User: A phenylalanine sits on a strand at the binding site of my target, a bacterial MoaD/ThiS family protein.

Target: MPAVRVVLRGEFKRLAGGKGELTIDLPEGGTAQMLLERVAPLCGSAFAAKVLTHDGRIMHGVSIFLNGRELDTGGTLPSRTVIPGGQVEIMRLSAS

Starting 75-residue minibinder: PYPPITEDELRRELAAARGDPGARLRIIARFVIVSQHEPRPVLQRQIERALRRAGVDVSDRLRRQIEDILDQFDD

The two are predicted to dock like this:
Amino acid sequence: MPAVRVVLRGEFKRLAGGKGELTIDLPEGGTAQMLLERVAPLCGSAFAAKVLTHDGRIMHGVSIFLNGRELDTGGTLPSRTVIPGGQVEIMRLSAS
Amino acid sequence: PYPPITEDELRRELAAARGDPGARLRIIARFVIVSQHEPRPVLQRQIERALRRAGVDVSDRLRRQIEDILDQFDD
Repeated sequence: MPAVRVVLRGEFKRLAGGKGELTIDLPEGGTAQMLLERVAPLCGSAFAAKVLTHDGRIMHGVSIFLNGRELDTGGTLPSRTVIPGGQVEIMRLSAS
Repeated sequence: PYPPITEDELRRELAAARGDPGARLRIIARFVIVSQHEPRPVLQRQIERALRRAGVDVSDRLRRQIEDILDQFDD
């Protein structure tokens, strides 16, 4: 299974109790939604509530960067973008 | 390791995203991600200079948004 290095920034690092870095095994074809579903239990309920909606979609204002590039590729919802491996950075932009 | 982004590349991307404040912040965040080894004052100056050269007014609100991004990379 490809390993994904997850780096949590700002608010998300704080909500995770200061844990700024995780390594997540993600199946081939695994999505950003699946990644966050695997990260959230490791970081606690306060983190989970800020990252995922009740129905498992990525919360508004959560920005995900793969290998230094934003995952939002236009026609694909961010939660369904495939992560082939590498490094993912998670931060809040345009917080409300 | 991330591909480098020069200040002029940043300027060009910001100019192309003129009129899209959300894209602007994402471009700035990407620049900070790939340049995060640089001291914060250097990054802030590069970002503001690139914005001005791209024809974007650096308002107090935009400066605060830049600072909020940079704050996320502080230990």

How do they meet?

Expert: That residue, target Phe65, lies against binder Ala29 and Ile33, with charged target side chains nearby. All structures and binding effects here are computed, not measured, and may be mistaken. Each variant is built on and compared with the reference, the best design so far.

User: Can Y2L+I33D out-bind the start?

Expert: No, it is predicted to fall far short, with no reliable pose. Binder Tyr2 normally hydrogen-bonds to target Gln87 and Glu89, while Ile33 covers target Phe65, Glu89 and Met91. Leucine cannot make those bonds, and aspartate probably suits neither greasy nor acidic neighbours.

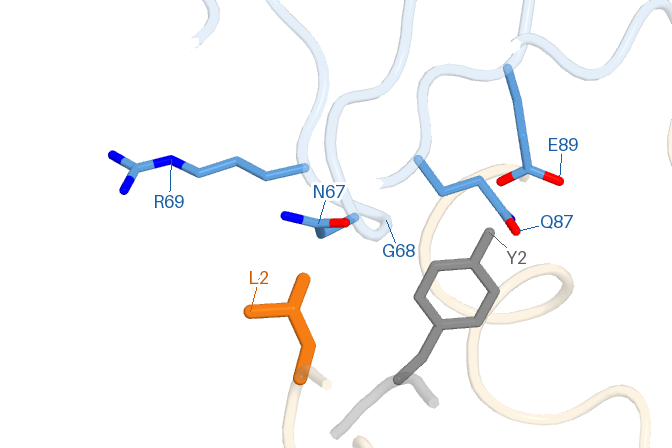
Y2L near target Gln87 and Glu89, with the old side chain gray, the new orange and target residues blue. The close-ups each come from a single predicted structure, whose polar contacts are dashed; a bond that most other predictions lack is treated as absent in the text.

User: Should Q72Y+F73D be avoided?

Expert: Yes, predicted binding drops. On binder helix 4, Gln72 bonds to the backbone of target Gly10 and Arg92, and Phe73 rests against target Arg9 and Met91. Neither replacement holds a contact, and the binder shifts.

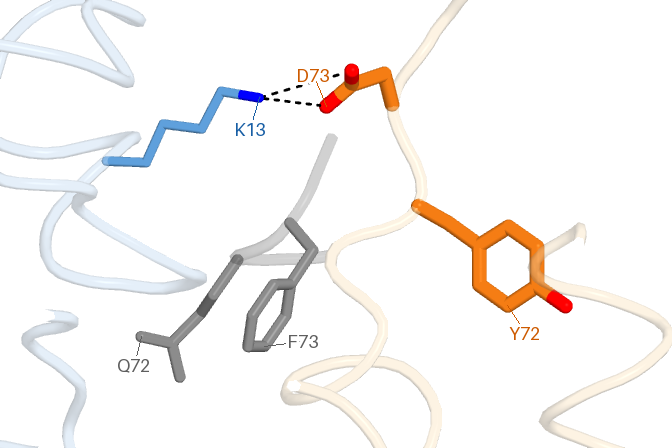
Q72Y+F73D near target Lys13, with the old binder overlaid on the new pose.

User: How would a binder carrying Y2K+P3Q+I33P+F73V fare?

Expert: Likely far worse than the reference. No dependable pose emerges. Three contacting side chains change together, and proline may also disrupt binder helix 2.

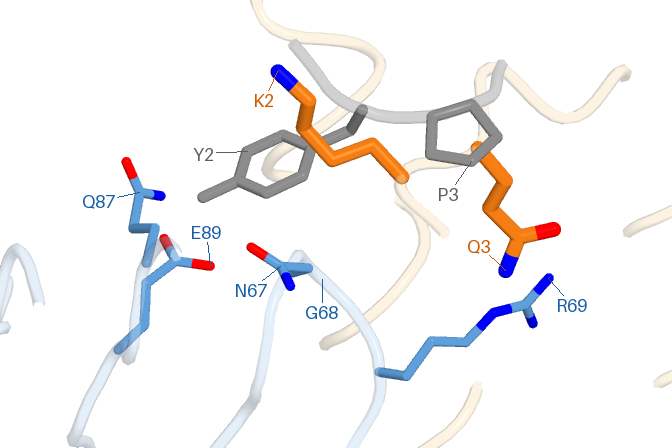
Y2K+P3Q near target Asn67, Gly68 and Arg69.

User: What is the expected outcome of Q36I+F73L?

Expert: Probably greatly diminished binding, with placement uncertain. Isoleucine cannot reproduce binder Gln36's hydrogen bond to target Arg9, and leucine may cover target Met91 less well than a ring.

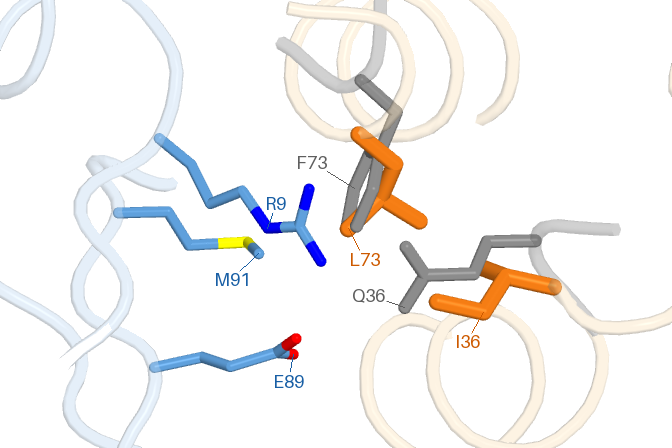
Q36I+F73L near target Arg9 and Met91.

User: Is L25F+R26K+A29L+Q36N expected to enhance or reduce affinity?

Expert: It is expected to reduce it sharply. Binder Phe25 and Leu29 reach target Leu93, but Lys26 loses the salt bridge to target Glu70, and the shorter Asn36 only grazes target Arg9. Binder helix 4 also sheds contacts, perhaps through crowding.

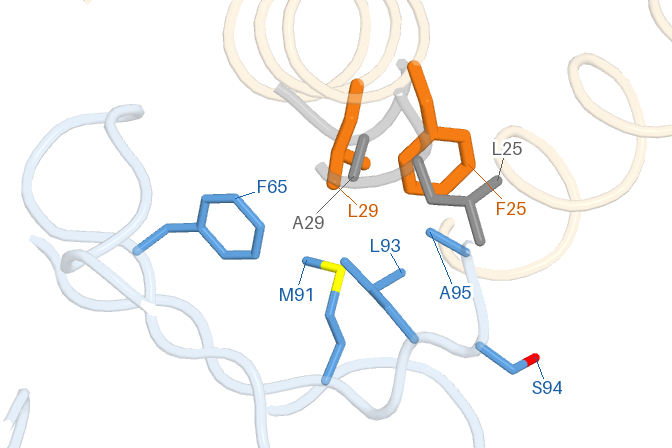
L25F+A29L near target Phe65 and Leu93.

User: Can L25A+R30Y beat the reference?

Expert: No, it falls far short in the prediction. Binder Tyr30 removes a positive charge beside target Arg69 and bonds to target Glu89, but binder Tyr2 loses its bond to target Gln87. The tyrosines may compete for space.

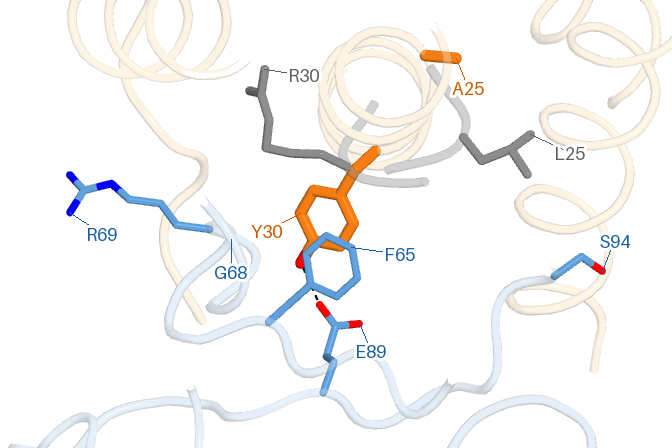
L25A+R30Y near target Phe65, Glu89 and Ser94.

User: Should I avoid Y2N+R26M+I33Y+Q36I?

Expert: Yes, modelled binding drops steeply, leaving no trustworthy pose. Methionine and isoleucine give up polar links to target Glu70 and Arg9, and tyrosine may be too large at binder position 33.

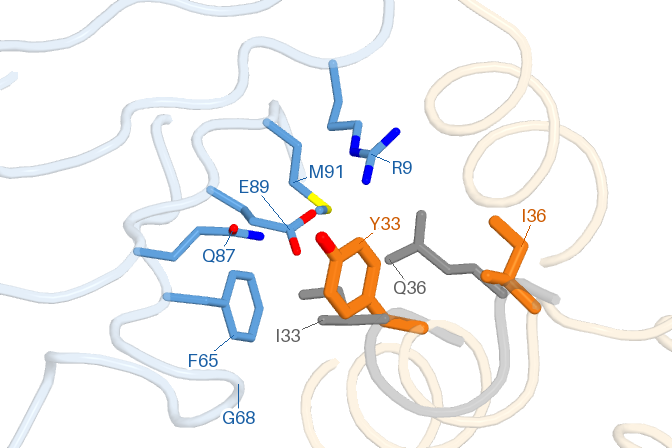
I33Y+Q36I overlaid on the earlier pose, near target Arg9 and Phe65.

User: Were the binder to carry A29L+Q72N, how would it fare?

Expert: Likely far worse, with no settled placement. Leucine may overfill binder Ala29's space against target Phe65 and Leu93, while the shorter asparagine may miss target Arg92's backbone.

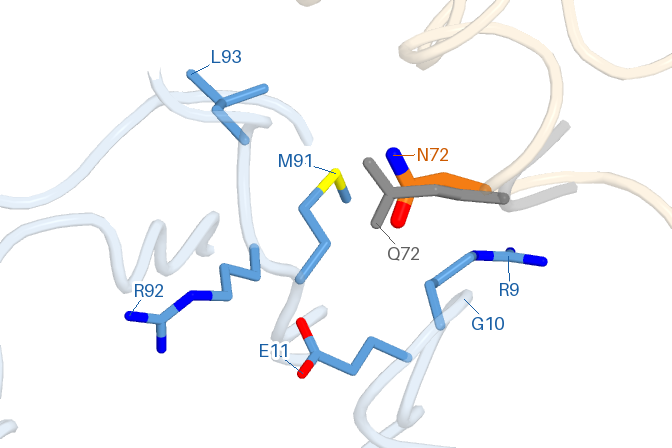
Q72N near target Gly10 and Arg92.

User: What should I expect from Q36E+F73P?

Expert: Probably diminished binding. The binder moves: Glu36 pairs with target Arg5 instead of Arg9, and Pro73 meets target Val7 and Gly20 instead of Arg9 and Met91. Binder Tyr2 loses its hydrogen bonds, and the new contacts apparently do not compensate.

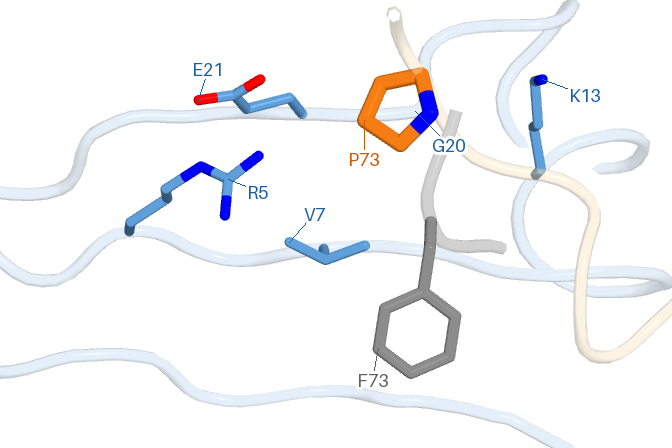
F73P near target Val7 and Gly20, with the old binder overlaid on the new pose.

User: Would R30I+Q72D enhance or reduce affinity?

Expert: A large reduction is expected, and the pose is unresolved. Binder Arg30 ordinarily lies along target Gly68 and Arg69. Losing that reach, or binder Gln72's hold on the target backbone, may outweigh any relief from charge repulsion.

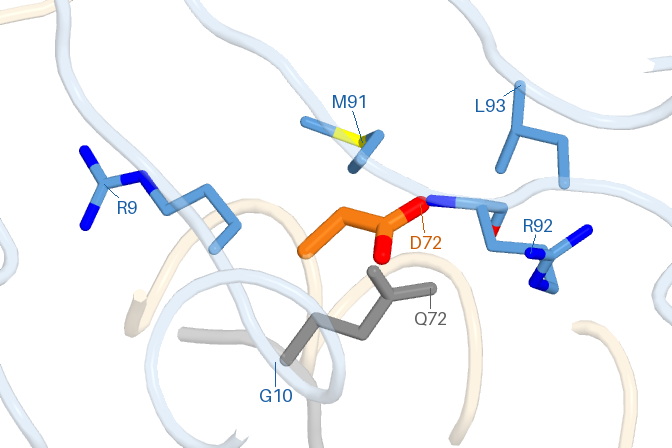
Q72D overlaid on the earlier pose, near target Gly10 and Arg92.

User: Can A29Q+I33A out-bind the reference?

Expert: No, it is predicted to fall far short, without a credible pose. Both positions face target Phe65, which plausibly loses nonpolar cover when one turns polar and the other shrinks.

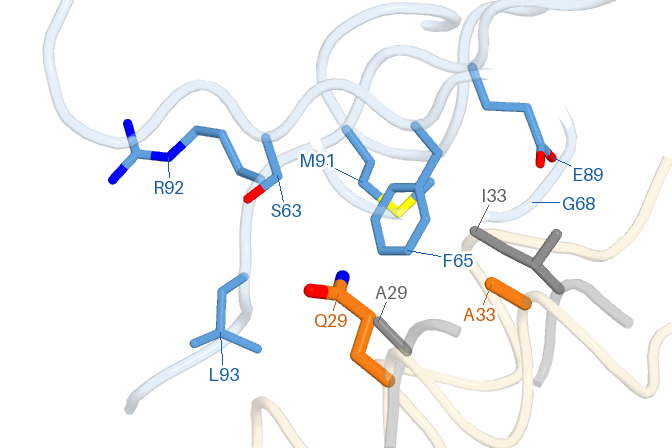
A29Q+I33A near target Phe65, Met91 and Leu93.

User: Should Y2S+R26S+A29G+R30K be avoided?

Expert: Yes, computed binding drops. Every side chain gets smaller, and the interface thins. Binder Ser2 merely brushes target Asn67 and Gly68, Gly29 hardly reaches target Phe65, and Ser26 offers target Glu70 a hydrogen bond in place of a salt bridge.

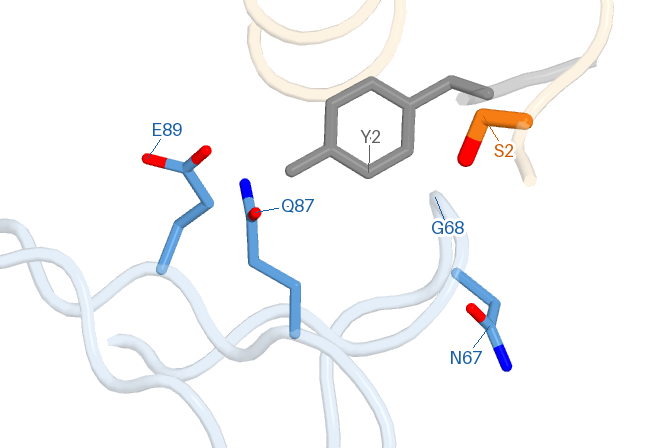
Y2S near target Asn67 and Gly68.

User: How would R26K+I33L fare?

Expert: Likely on par with the reference, so it is not kept. Binder Lys26 preserves the salt bridge to target Glu70, and Leu33 still covers target Phe65 and Glu89, though not Met91. Conserving charge and hydrophobic bulk seems sufficient here.

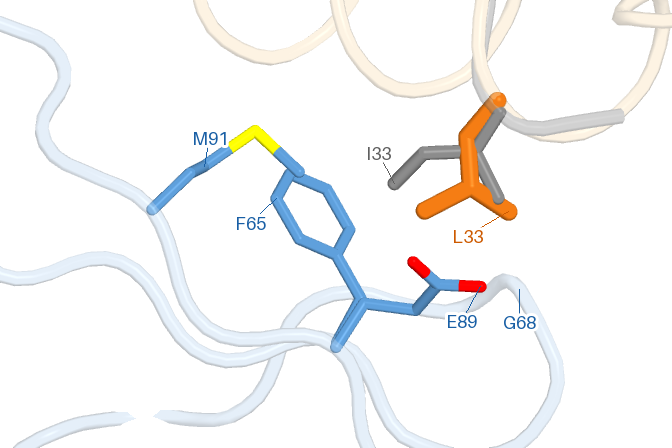
I33L near target Phe65, Glu89 and Met91.

User: What is the expected outcome of R30W+Q36D?

Expert: Probably much weaker binding, with no convincing pose. Tryptophan may crowd the target loop at Gly68, and aspartate may be too short to reach target Arg9.

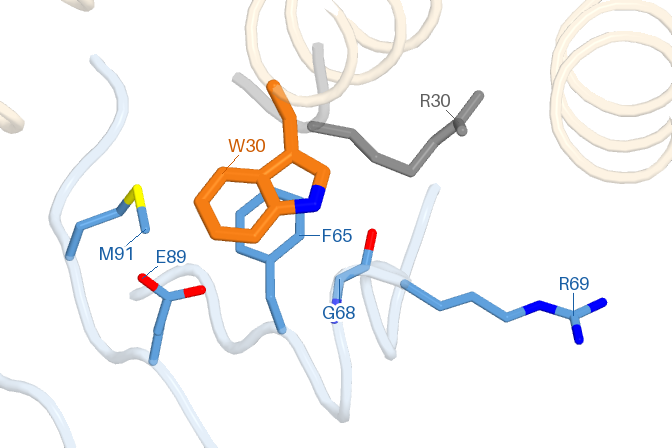
R30W near target Phe65, Gly68 and Arg69.

User: Is Y2K+A29N affinity-enhancing or affinity-reducing?

Expert: It is expected to be reducing. Binder Lys2 keeps none of tyrosine's contacts. Binder Asn29 still meets target Phe65 and Leu93, though its amide probably suits them poorly.

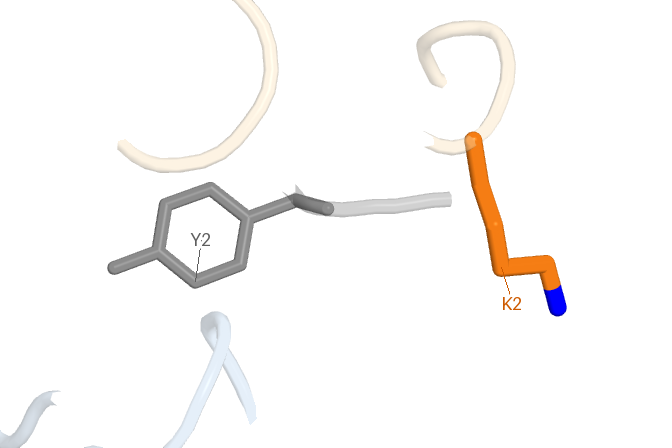
Y2K, with the old binder overlaid on the new pose and no target residue close enough to draw.

User: Can Y2L+R30Y+V34H+Q36E beat the reference?

Expert: No, predicted binding falls short. Binder Tyr30 bonds to target Arg69, and Glu36 pairs with target Arg9. However, that glutamate also nears the like-charged target Glu89, and binder Leu2 lacks tyrosine's hydrogen bonds, either of which could offset the gains.

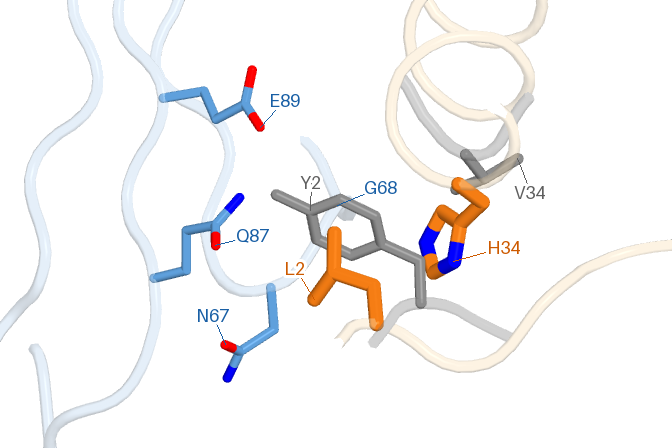
Y2L+V34H near target Asn67 and Gly68.

User: Should P3E+I27V be avoided?

Expert: No, it boosts predicted binding and becomes the reference. Neither binder loop position 3 nor helix position 27 consistently touches the target, before or after. Binder Gln36 gains a hydrogen bond to target Glu89, so the benefit may be indirect.

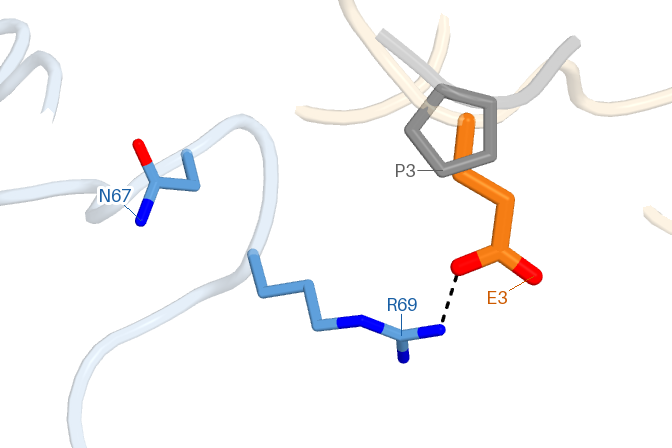
P3E near target Asn67 and Arg69.

User: How would that reference fare with A29L+R30Y+I33G+I69V?

Expert: Likely far worse, with no reliable placement. Glycine strips away binder Ile33's cover of target Phe65 and Met91 and may loosen the helix. The other substitutions alter side chains facing target Phe65 or Leu93, so no single cause can be assigned.

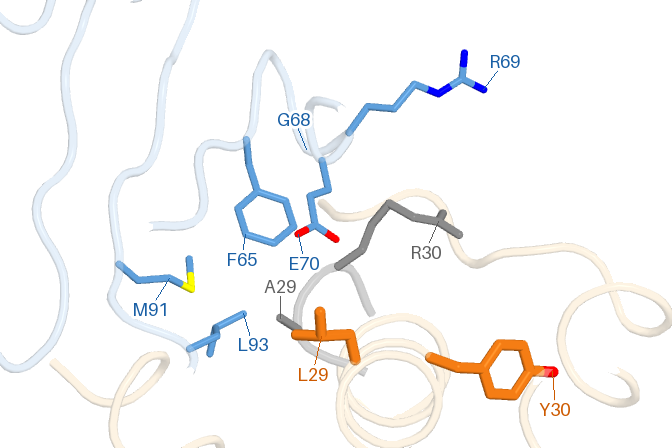
A29L+R30Y near target Phe65, Arg69 and Leu93.

User: What is the expected outcome of E13R+I33L+D57P+L62R?

Expert: Probably improved binding, and it is carried forward. Binder Leu33 keeps target Phe65 and Glu89 while trading Met91 for Gly68; the other substituted residues make no lasting contact. Binder Leu25 gains target Ser94 and binder Arg30 bonds to target Gly68's backbone, while binder Gln36 loses its hydrogen bonds. These contacts do not show which substitution helps.

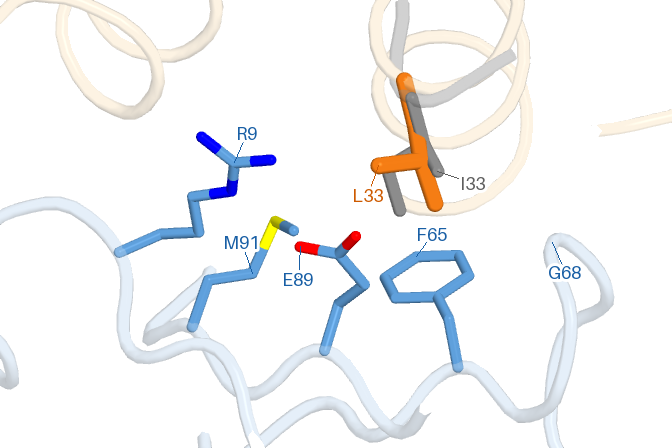
I33L near target Phe65, Gly68 and Glu89.

User: Which design is best overall?

Expert: The one carrying P3E+E13R+I27V+I33L+D57P+L62R, predicted to bind far better than the start.

Its sequence: PYEPITEDELRRRLAAARGDPGARLRVIARFVLVSQHEPRPVLQRQIERALRRAGVPVSDRRRRQIEDILDQFDD

Its confidently modelled interface also shows salt bridges from binder Glu3 to target Arg69 and from binder Asp75 to target Lys13.

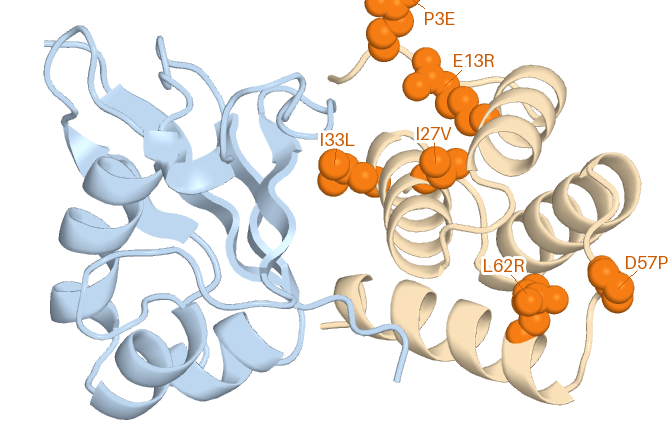
The final complex, with the target pale blue, the binder pale orange and substituted side chains as orange spheres.

User: What does this target want from a binder?

Expert: The predictions favor nonpolar cover for target Phe65 and Leu93, with a small alanine at binder position 29 and leucine or isoleucine at 33. Around that, they favor binder Tyr2 bonding to target Gln87 and Glu89, Gln72 holding the target backbone, and aromatic Phe73 against target Arg9 and Met91. The best designs also keep long, positive side chains at binder positions 26 and 30, along the target loop from Gly68 to Glu70.

They disfavor polar, tiny or aromatic replacements at binder position 33, added bulk at 29, rings at 30, and loss of the rings at 2 and 73. Every variant combines substitutions, so each of these preferences remains an inference.